The target is UPF0235 protein HXX25_12415 from Alphaproteobacteria, and the binder is a nanobody. Each chain is numbered sequentially from its first residue.

Target sequence: MPALKPAGFSISVRLTPNARRDSLDGWETDADGQDVLRAHVRAVPEKGKANAALVKLLAKRMGIGKTRLTLTRGQTSRIKTIAIACEAGEAGALAAKLTEADT

Starting nanobody: QVQLQESGGGLVQAGGSLRLSCAASERTSSILFMGWFRQGPGKEREFAAAINTRDGSTYYADSVKGRFTISRDNDKNTVYLQMNSLKPDDTAVYYCAALPVLQDPDGRDENDYGYWGQGTQVTVSS

Predicted starting complex, target first:
């Protein structure tokens, strides 16, 4: 039996600021085989505004409070790592809400 | 939204075989595992089998290893569970499930699965 997982899960996000709309645009796999969720926000890329908009967008999509999301890597990079705090039983259901692209 | 549809359940005598099918409603690269879980009368739901959609690795519960085979048809977004040498203890509702993209997934852990079918009944009579 594998060890029990820590509570929560993480995702990688490619964030495009200054977009026409806030959207989550589906998953892509980069050259290294890593899965990255594409995201667009209207917010400008200054002073953490785009990062805050991304957190709000993800939280809204998953139906959870923003305080359960932490930007753990990529403060100044297009590729971000977001940790989502959840009970073990929530992980699959929350992650599934991020699977479908916005239309 | 990914929807899963099971088929192939039914009544079979001990020692017999059944093949379950699970079709996903759309092809998506954002599903990491497809798996089968089962819930027998008065029991908790338990892992039976899973397949990694990226590399084809397969995983089985000890109670079914050697008798059940999970496989995948890439062209149809379909997974199968071939169940041989069936025993009355295999009687259960069998659920197909799909595991979305997340870090450090565990194909045996039902908590990592985010999509579930409605289940198909398998009854093994003696």
């Amino acid at each position: 039996m594998p060890a029990l997982k820590p509570a929560g899960f993480s995702i990688s996000v490619r964030l495009t600021p200054n977009a026409r709309r806030d959207s989550l645009d589906g998953w892509e796999t980069d050259a290294d085989g890593q899965d990255v969720l594409r995201a667009h926000v209207r917010a400008v890329p200054e002073k953490g505004k785009a990062n805050a908009a991304l957190v709000k967008l993800l939280a809204k999509r998953m139906g959870i409070g923003k305080t359960r999301l932490t930007l753990t890597r990529g403060q100044t990079s297009r590729i971000k790592t977001i940790a989502i705090a959840c009970e073990a039983g929530e992980a699959g259901a929350l992650a599934a809400k991020l699977t479908e692209a916005d239309t | 939204q990914v929807q899963l549809q099971e088929s192939g359940g039914g009544l079979v005598q001990a020692g017999g075989s059944l093949r379950l099918s699970c079709a996903a409603s759309e092809r998506t690269s954002s599903i990491l595992f497809m798996g089968w879980f089962r819930q027998g009368p008065g029991k908790e739901r338990e892992f039976a089998a899973a397949i990694n959609t990226r590399d084809g690795s397969t995983y089985y519960a000890d109670s079914v290893k050697g008798r059940f085979t999970i496989s995948r048809d890439n062209d149809k977004n379909t997974v199968y569970l071939q169940m041989n040498s069936l025993k009355p203890d295999d009687t259960a509702v069998y659920y197909c499930a799909a595991l979305p993209v997340l870090q450090d997934p565990d194909g045996r852990d039902e908590n990592d699965y985010g999509y579930w079918g409605q289940g198909t009944q398998v009854t093994v009579s003696s």

The structures and the changes in binding described here are a computational model's predictions; none of them has been measured.

## N111D

Asn111 sits in the nanobody's CDR3. It packs against the target's Ala88 and Gly89, and its backbone hydrogen-bonds with the backbone of the target's Gly92. The change swaps its neutral amide for a carboxylate of nearly the same size. Does a negative charge suit this spot?

The modelled interaction gets weaker, so the reference remains the starting design. The model no longer settles on a clear placement of the nanobody, and no new contacts can be read for Asp111. Since size hardly changes, the added charge is the likely problem.

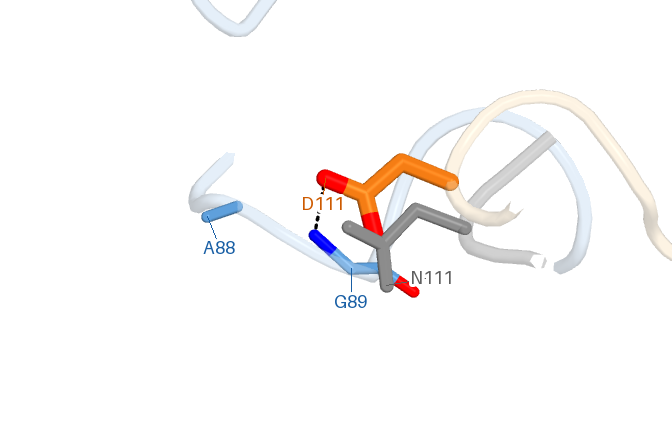
Close-up of N111D, with the old side chain in gray, the new one in orange and the target's Ala88 and Gly89 in blue. In every panel, a dashed line is a polar contact in that particular model; the discussion ignores those that don't recur across predictions.

## P100F

Pro100, also in CDR3, packs against the target's Gly92, Ala95 and Ala96, a surface of very small residues. The change puts a large aromatic ring in place of a compact, nonpolar side chain. Would more surface to bury help here?

This mutant is predicted to diminish binding strongly, and the reference stays as it was. Phe100 has no dependable pose, so its contacts are unknown. The ring is probably too bulky for the space that proline occupies.

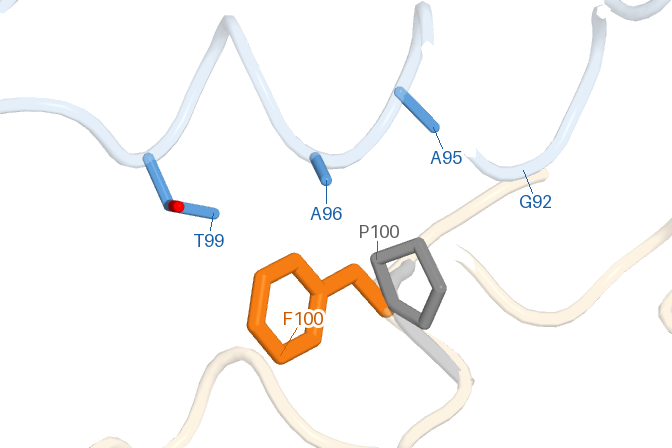
Close-up of P100F, with the target's Gly92, Ala95, Ala96 and Thr99.

## L32P

Leu32 belongs to CDR1 and makes only slight contact with the target's Asp35. Proline is also nonpolar, but its ring restricts the backbone. With so little contact at stake, how much can the change matter?

A great deal, according to the model: the interaction gets far weaker, and the reference keeps Leu32. The complex loses its well-defined arrangement. The small contact with Asp35 cannot account for so large an effect; a likelier cause is that proline's stiffness disturbs the shape of CDR1.

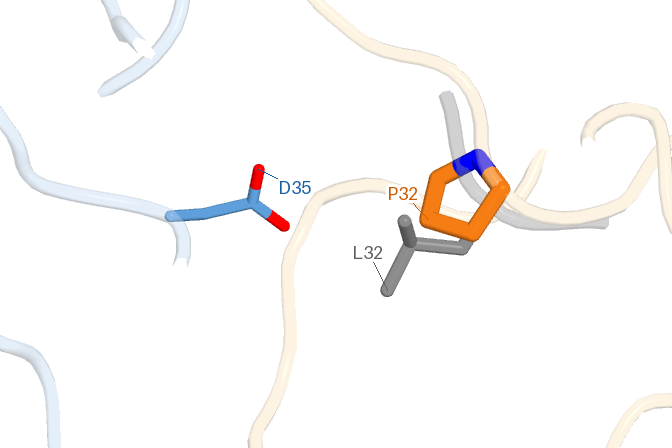
Close-up of L32P, with the target's Asp35.

## Y115N

Tyr115, near the end of CDR3, packs against the target's Ala96. Its side chain also hydrogen-bonds to the backbone of Ala96 and to Thr99. The change to asparagine keeps a polar group but removes the aromatic ring. What is that ring worth?

Less than its contacts suggest. The mutant is predicted to boost binding, and Y115N is carried forward in the reference. Yet Asn115 only grazes Ala96, both of the tyrosine's hydrogen bonds are gone, and two other CDR3 residues lose contact with the target's Lys5: the backbone hydrogen bond from Asp104 and the packing of Asp112. The listed contacts do not explain the gain.

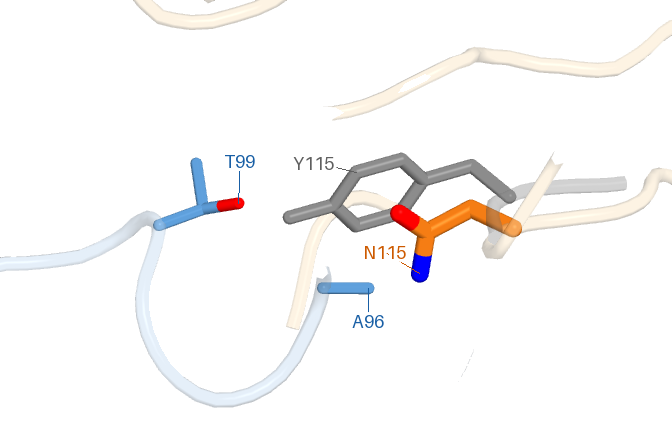
Close-up of Y115N, with the target's Ala96 and Thr99.

## Q103H

In the reference, which now carries Asn115, the CDR3 residue Gln103 lightly touches the target's Ser10. That serine lies in a strand, beside Ile11 and Ser12. Both glutamine and histidine are polar, but histidine brings an aromatic ring. Which fits better along this strand?

Histidine, in the model's view: the interaction gets stronger, and Q103H joins Y115N in the reference. His103 packs against Ser10 and Ile11, and its side chain hydrogen-bonds to Ser12, both to its backbone and to its side chain. The backbones of His103 and Ser10 also pair through a hydrogen bond. A ring that can both pack and hydrogen-bond probably suits this mixed surface.

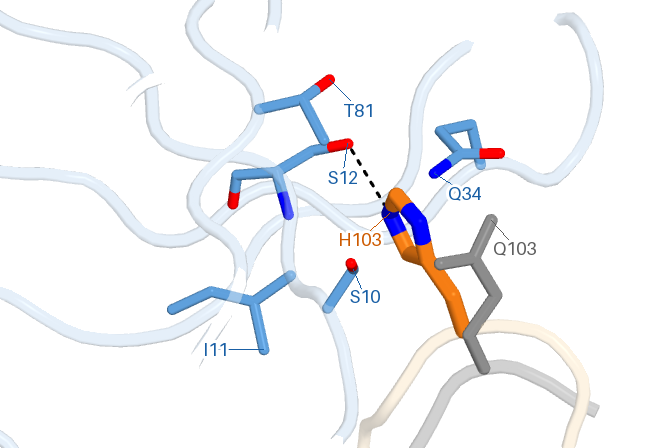
Close-up of Q103H, with the target's Ser10, Ile11, Ser12, Gln34 and Thr81.

## V101L

Val101 of CDR3 packs against the target's Trp27 and Asp35. Leucine is just as nonpolar and only one carbon larger. Is there room for that carbon?

The prediction says no. Binding is expected to fall sharply, and the reference keeps Val101. No trustworthy placement emerges for the mutant, so Leu101's contacts cannot be described. With polarity unchanged, the difference in size and shape is the natural suspect.

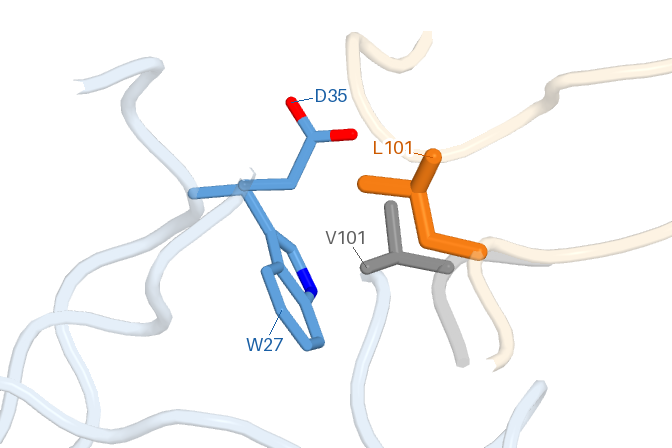
Close-up of V101L, with the target's Trp27 and Asp35.

## N111S

Asn111 still packs against the target's Ala88 and Gly89 and shares its backbone hydrogen bond with Gly92. Serine is polar and uncharged, like asparagine, but smaller and without the amide. Is being neutral and polar enough?

Apparently not: the modelled interaction gets much weaker, and the reference is unchanged. The mutant has no clear pose on the target. Serine's shorter side chain probably fills the space beside Ala88 and Gly89 less well.

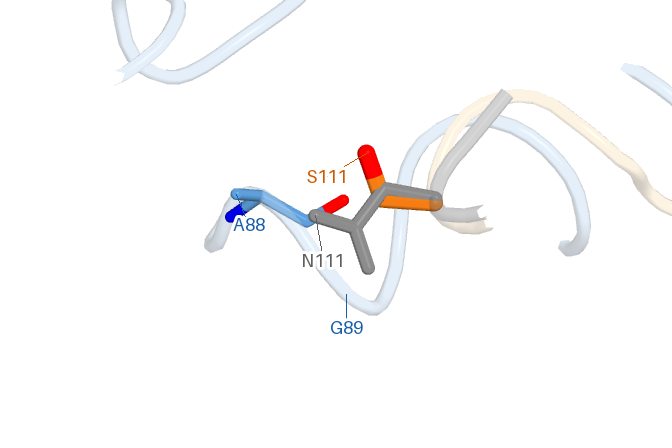
Close-up of N111S, laid onto the earlier design's pose, with the target's Ala88 and Gly89.

## G114V

Gly114 lies late in CDR3 and has light contact with the target's Gly92, Ala93 and Ala96. Having no side chain, it takes up very little room. What follows if valine adds a branched, nonpolar one?

Binding is predicted to drop steeply, and the reference retains Gly114. The model finds no settled arrangement for the complex. The likely reason is crowding, since the added bulk points to a place where glycine already lies close to the target.

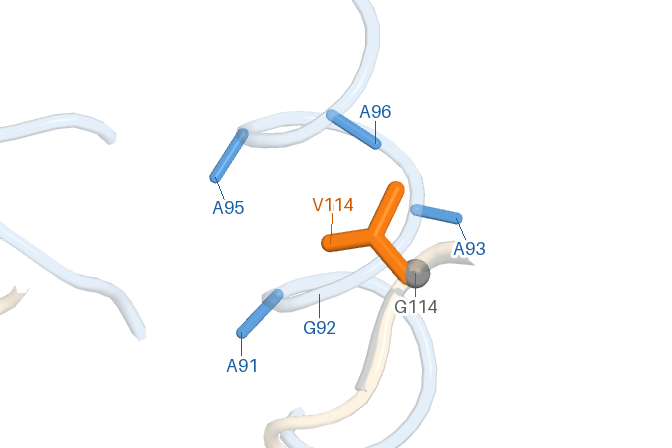
Close-up of G114V, laid onto the earlier design's pose, with the target's Ala91, Gly92, Ala93, Ala95 and Ala96.

## L102M

Leu102 of CDR3 packs against the target's Phe9 and Ala95. Methionine is nonpolar too, but its side chain is longer, unbranched and more flexible. Does the surface around Phe9 prefer it?

This mutant is predicted to boost binding strongly, so the reference now combines Y115N, Q103H and L102M. Met102 still packs against Phe9 but no longer against Ala95, while Ser30 in CDR1 gains packing against the target's Thr99. Methionine's flexibility may help it settle against the aromatic ring, though these modest shifts do not account for the size of the gain.

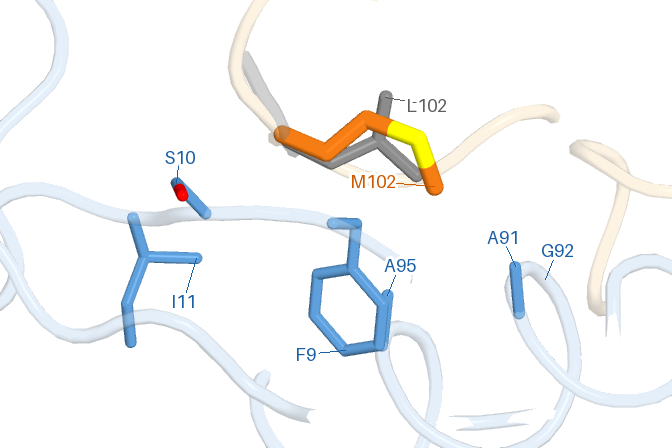
Close-up of L102M, with the target's Phe9, Ser10, Ile11, Ala91, Gly92 and Ala95.

## S30D

Ser30, in CDR1, now packs against both Trp27 and Thr99 of the target. The change replaces a small neutral side chain with a negatively charged one. Can an acid take over this position?

It can reach the same residues, but the modelled interaction still gets far weaker, and the reference keeps Ser30. Asp30 packs against Trp27 and Thr99 just as serine did, so the contact list alone misses the difference. The new charge is the probable cause, as the target's acidic Glu100 directly follows Thr99 in the chain.

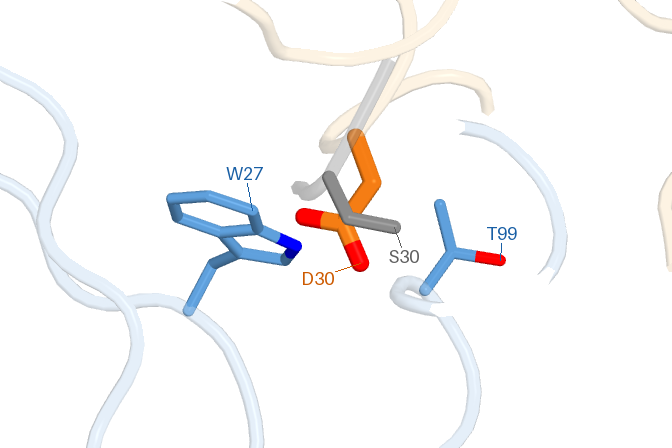
Close-up of S30D, with the target's Trp27 and Thr99.

## Y113T

Tyr113 of CDR3 only brushes the target's Gly92 and Ala93. Threonine keeps a hydroxyl group but gives up the aromatic ring. Can such a lightly engaged residue be trimmed?

The model predicts a severe loss of binding, and the reference keeps Tyr113. The mutant's position on the target is unclear. The light contacts do not explain so large a loss; perhaps the big ring helps hold CDR3 in shape.

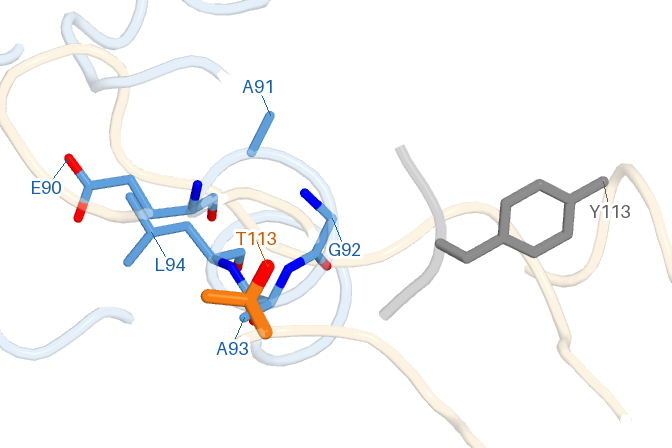
Close-up of Y113T, laid onto the earlier design's pose, with the target's Glu90, Ala91, Gly92, Ala93 and Leu94.

## P100S

In the present reference, Pro100 packs against the target's Ala95 and Ala96. Serine is smaller than proline, polar, and lacks its rigid ring. Does a slimmer residue do the job?

No: binding is expected to weaken greatly, and the reference holds on to Pro100. Once more the model offers no firm pose. Serine probably gives these alanines less nonpolar surface to pack against.

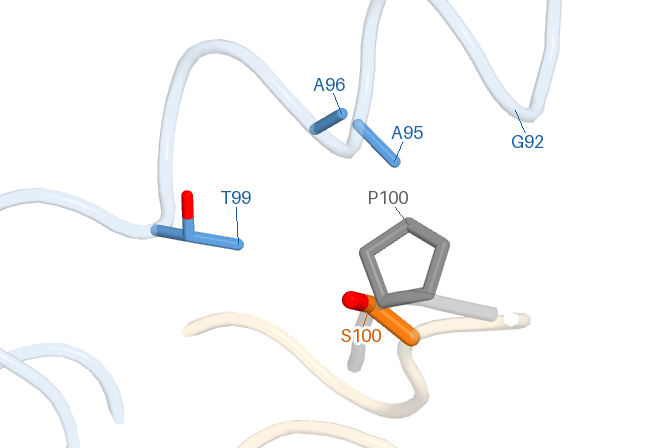
Close-up of P100S, laid onto the earlier design's pose, with the target's Gly92, Ala95, Ala96 and Thr99.

## N111I

Asn111 keeps its packing against the target's Ala88 and Gly89 and its backbone hydrogen bond with Gly92. Isoleucine would offer a greasy, branched side chain instead of an amide. With an alanine next door, might that be an improvement?

The modelled interaction gets far weaker, and Asn111 stays in the reference. No reliable contacts can be assigned to Ile111. Losing the polar amide is the likely cost, even with a nonpolar neighbor.

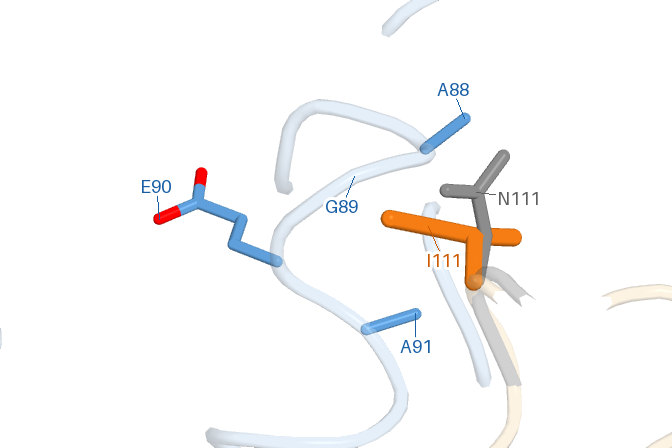
Close-up of N111I, laid onto the earlier design's pose, with the target's Ala88, Gly89, Glu90 and Ala91.

## V101Y

Val101 packs against the target's Trp27 and Asp35. Tyrosine could set an aromatic ring near the tryptophan and a hydroxyl near the acid. Is this a better partner for the pair?

On the contact list it looks equal, since Tyr101 packs against both residues. Even so, binding is predicted to diminish strongly, and the reference keeps Val101. Tyrosine's much larger size is the likeliest drawback, as if the contacts were kept only at a price elsewhere.

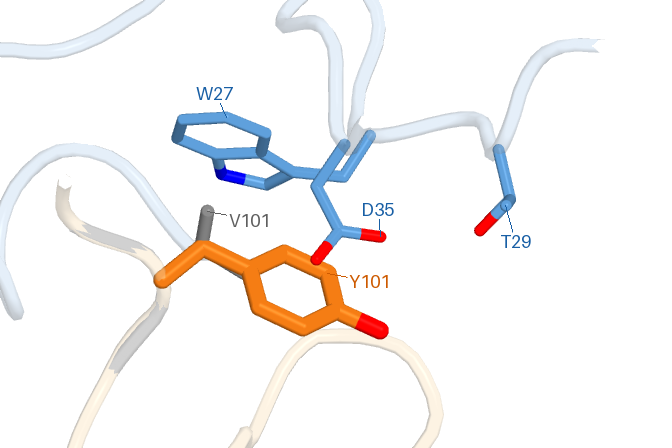
Close-up of V101Y, with the target's Trp27, Thr29 and Asp35.

## R108Y

Arg108 is in CDR3 but has no steady contact with the target. The change replaces a long, positively charged side chain with an aromatic one. Is a residue that touches nothing free to vary?

Not entirely: the modelled interaction gets weaker, and the reference keeps Arg108. Tyr108 makes no steady contact either, so the contacts leave this result unexplained.

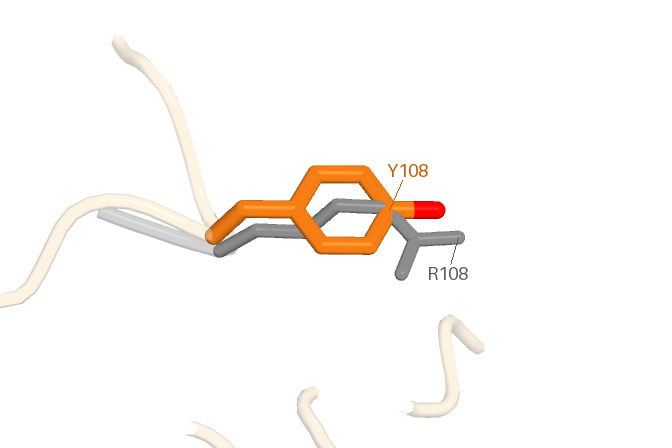
Close-up of R108Y, where no target residue is close enough to be drawn.

## D112H

Asp112 of CDR3 lightly touches the target's Ala91 and Gly92. Histidine would replace its negative charge with an aromatic ring able to hydrogen-bond. Do new contacts here pay off?

New contacts do appear, yet this mutant is predicted to diminish binding, and the reference keeps Asp112. The side chain of His112 hydrogen-bonds to the backbone of Gly8 and packs against Phe9. His103 gains a hydrogen bond to Ser10 and packing against Ser12, and Asn111's side chain gains one to the backbone of Gly89. Against that, Gln1 loses its backbone hydrogen bond to Glu100, Ser30 its packing on Trp27, and Asn111 its packing on Ala88. The losses probably outweigh the gains.

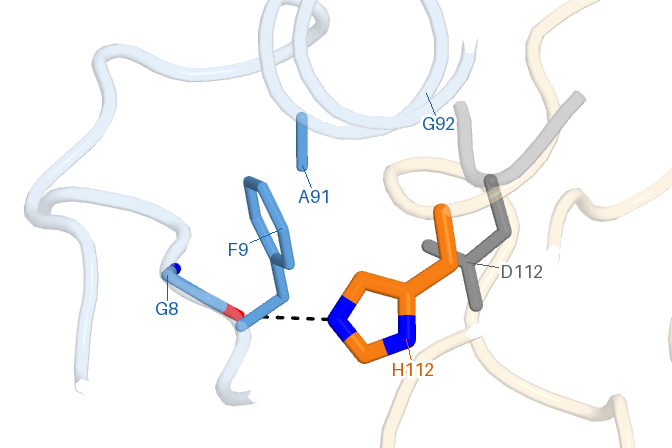
Close-up of D112H, with the target's Gly8, Phe9, Ala91 and Gly92.

## G114L

Gly114 lies lightly against the target's Gly92, Ala93 and Ala96. Leucine would add a larger nonpolar side chain. Can the site take it?

The model predicts a drastic weakening, and the reference keeps Gly114. The complex has no well-defined pose. Bulk is again the likely obstacle, as valine at this position fares just as poorly.

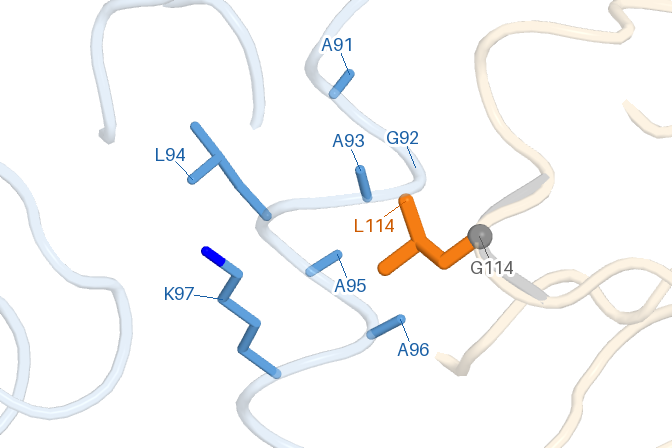
Close-up of G114L, laid onto the earlier design's pose, with the target's Ala91, Gly92, Ala93, Leu94, Ala95, Ala96 and Lys97.

## The resulting design

The best design overall is the reference carrying Y115N, Q103H and L102M. Its binding is predicted to be far stronger than that of the starting nanobody.

Final nanobody: QVQLQESGGGLVQAGGSLRLSCAASERTSSILFMGWFRQGPGKEREFAAAINTRDGSTYYADSVKGRFTISRDNDKNTVYLQMNSLKPDDTAVYYCAALPVMHDPDGRDENDYGNWGQGTQVTVSS

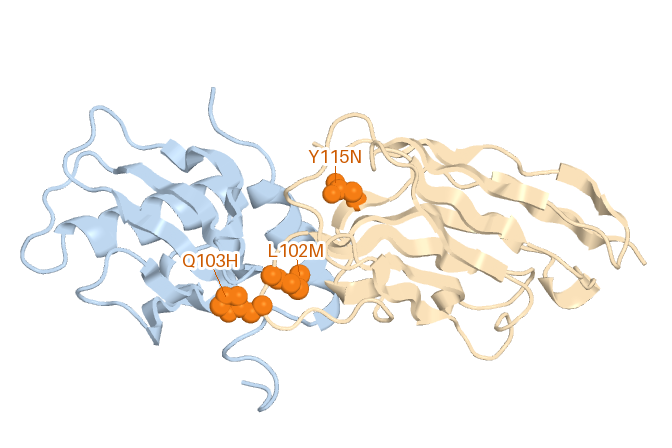
The whole final complex, with the target in pale blue, the binder in pale orange, and the side chains that differ from the start as orange spheres.

## What this target wants from a binder

The predictions favor a CDR3 that fits closely and stays small where the target's helix is lined with glycine and alanine. At position 100 they favor compact, nonpolar proline over both bulky phenylalanine and small, polar serine. At 114 they favor glycine, with valine and leucine both costly. At 111 they favor asparagine: a charged, a shorter and a greasy replacement all weaken the modelled interaction, so the neutral amide and its size both seem to matter.

Along the target's strands, the predictions favor a flexible nonpolar side chain at 102, facing Phe9, and histidine at 103, where it can pack and hydrogen-bond around Ser10 to Ser12. Valine suits position 101, beside Trp27 and Asp35; larger side chains do not, even when they keep the same contacts. In CDR1, a small neutral residue is favored at 30 and an added acid is best avoided. Arg54 in CDR2 forms a salt bridge with the target's Asp35, a sensible pairing of charges, though no change tests it.

Some preferences are less well understood. Asparagine is favored over tyrosine at 115 despite making fewer contacts, while Leu32, Arg108 and Tyr113 seem worth keeping although they touch the target lightly or not at all. Asp112 is also favored over histidine, whose new contacts come with losses elsewhere. Counting contacts is therefore a poor guide on its own: the predictions favor side chains that fit without disturbing the rest of the interface.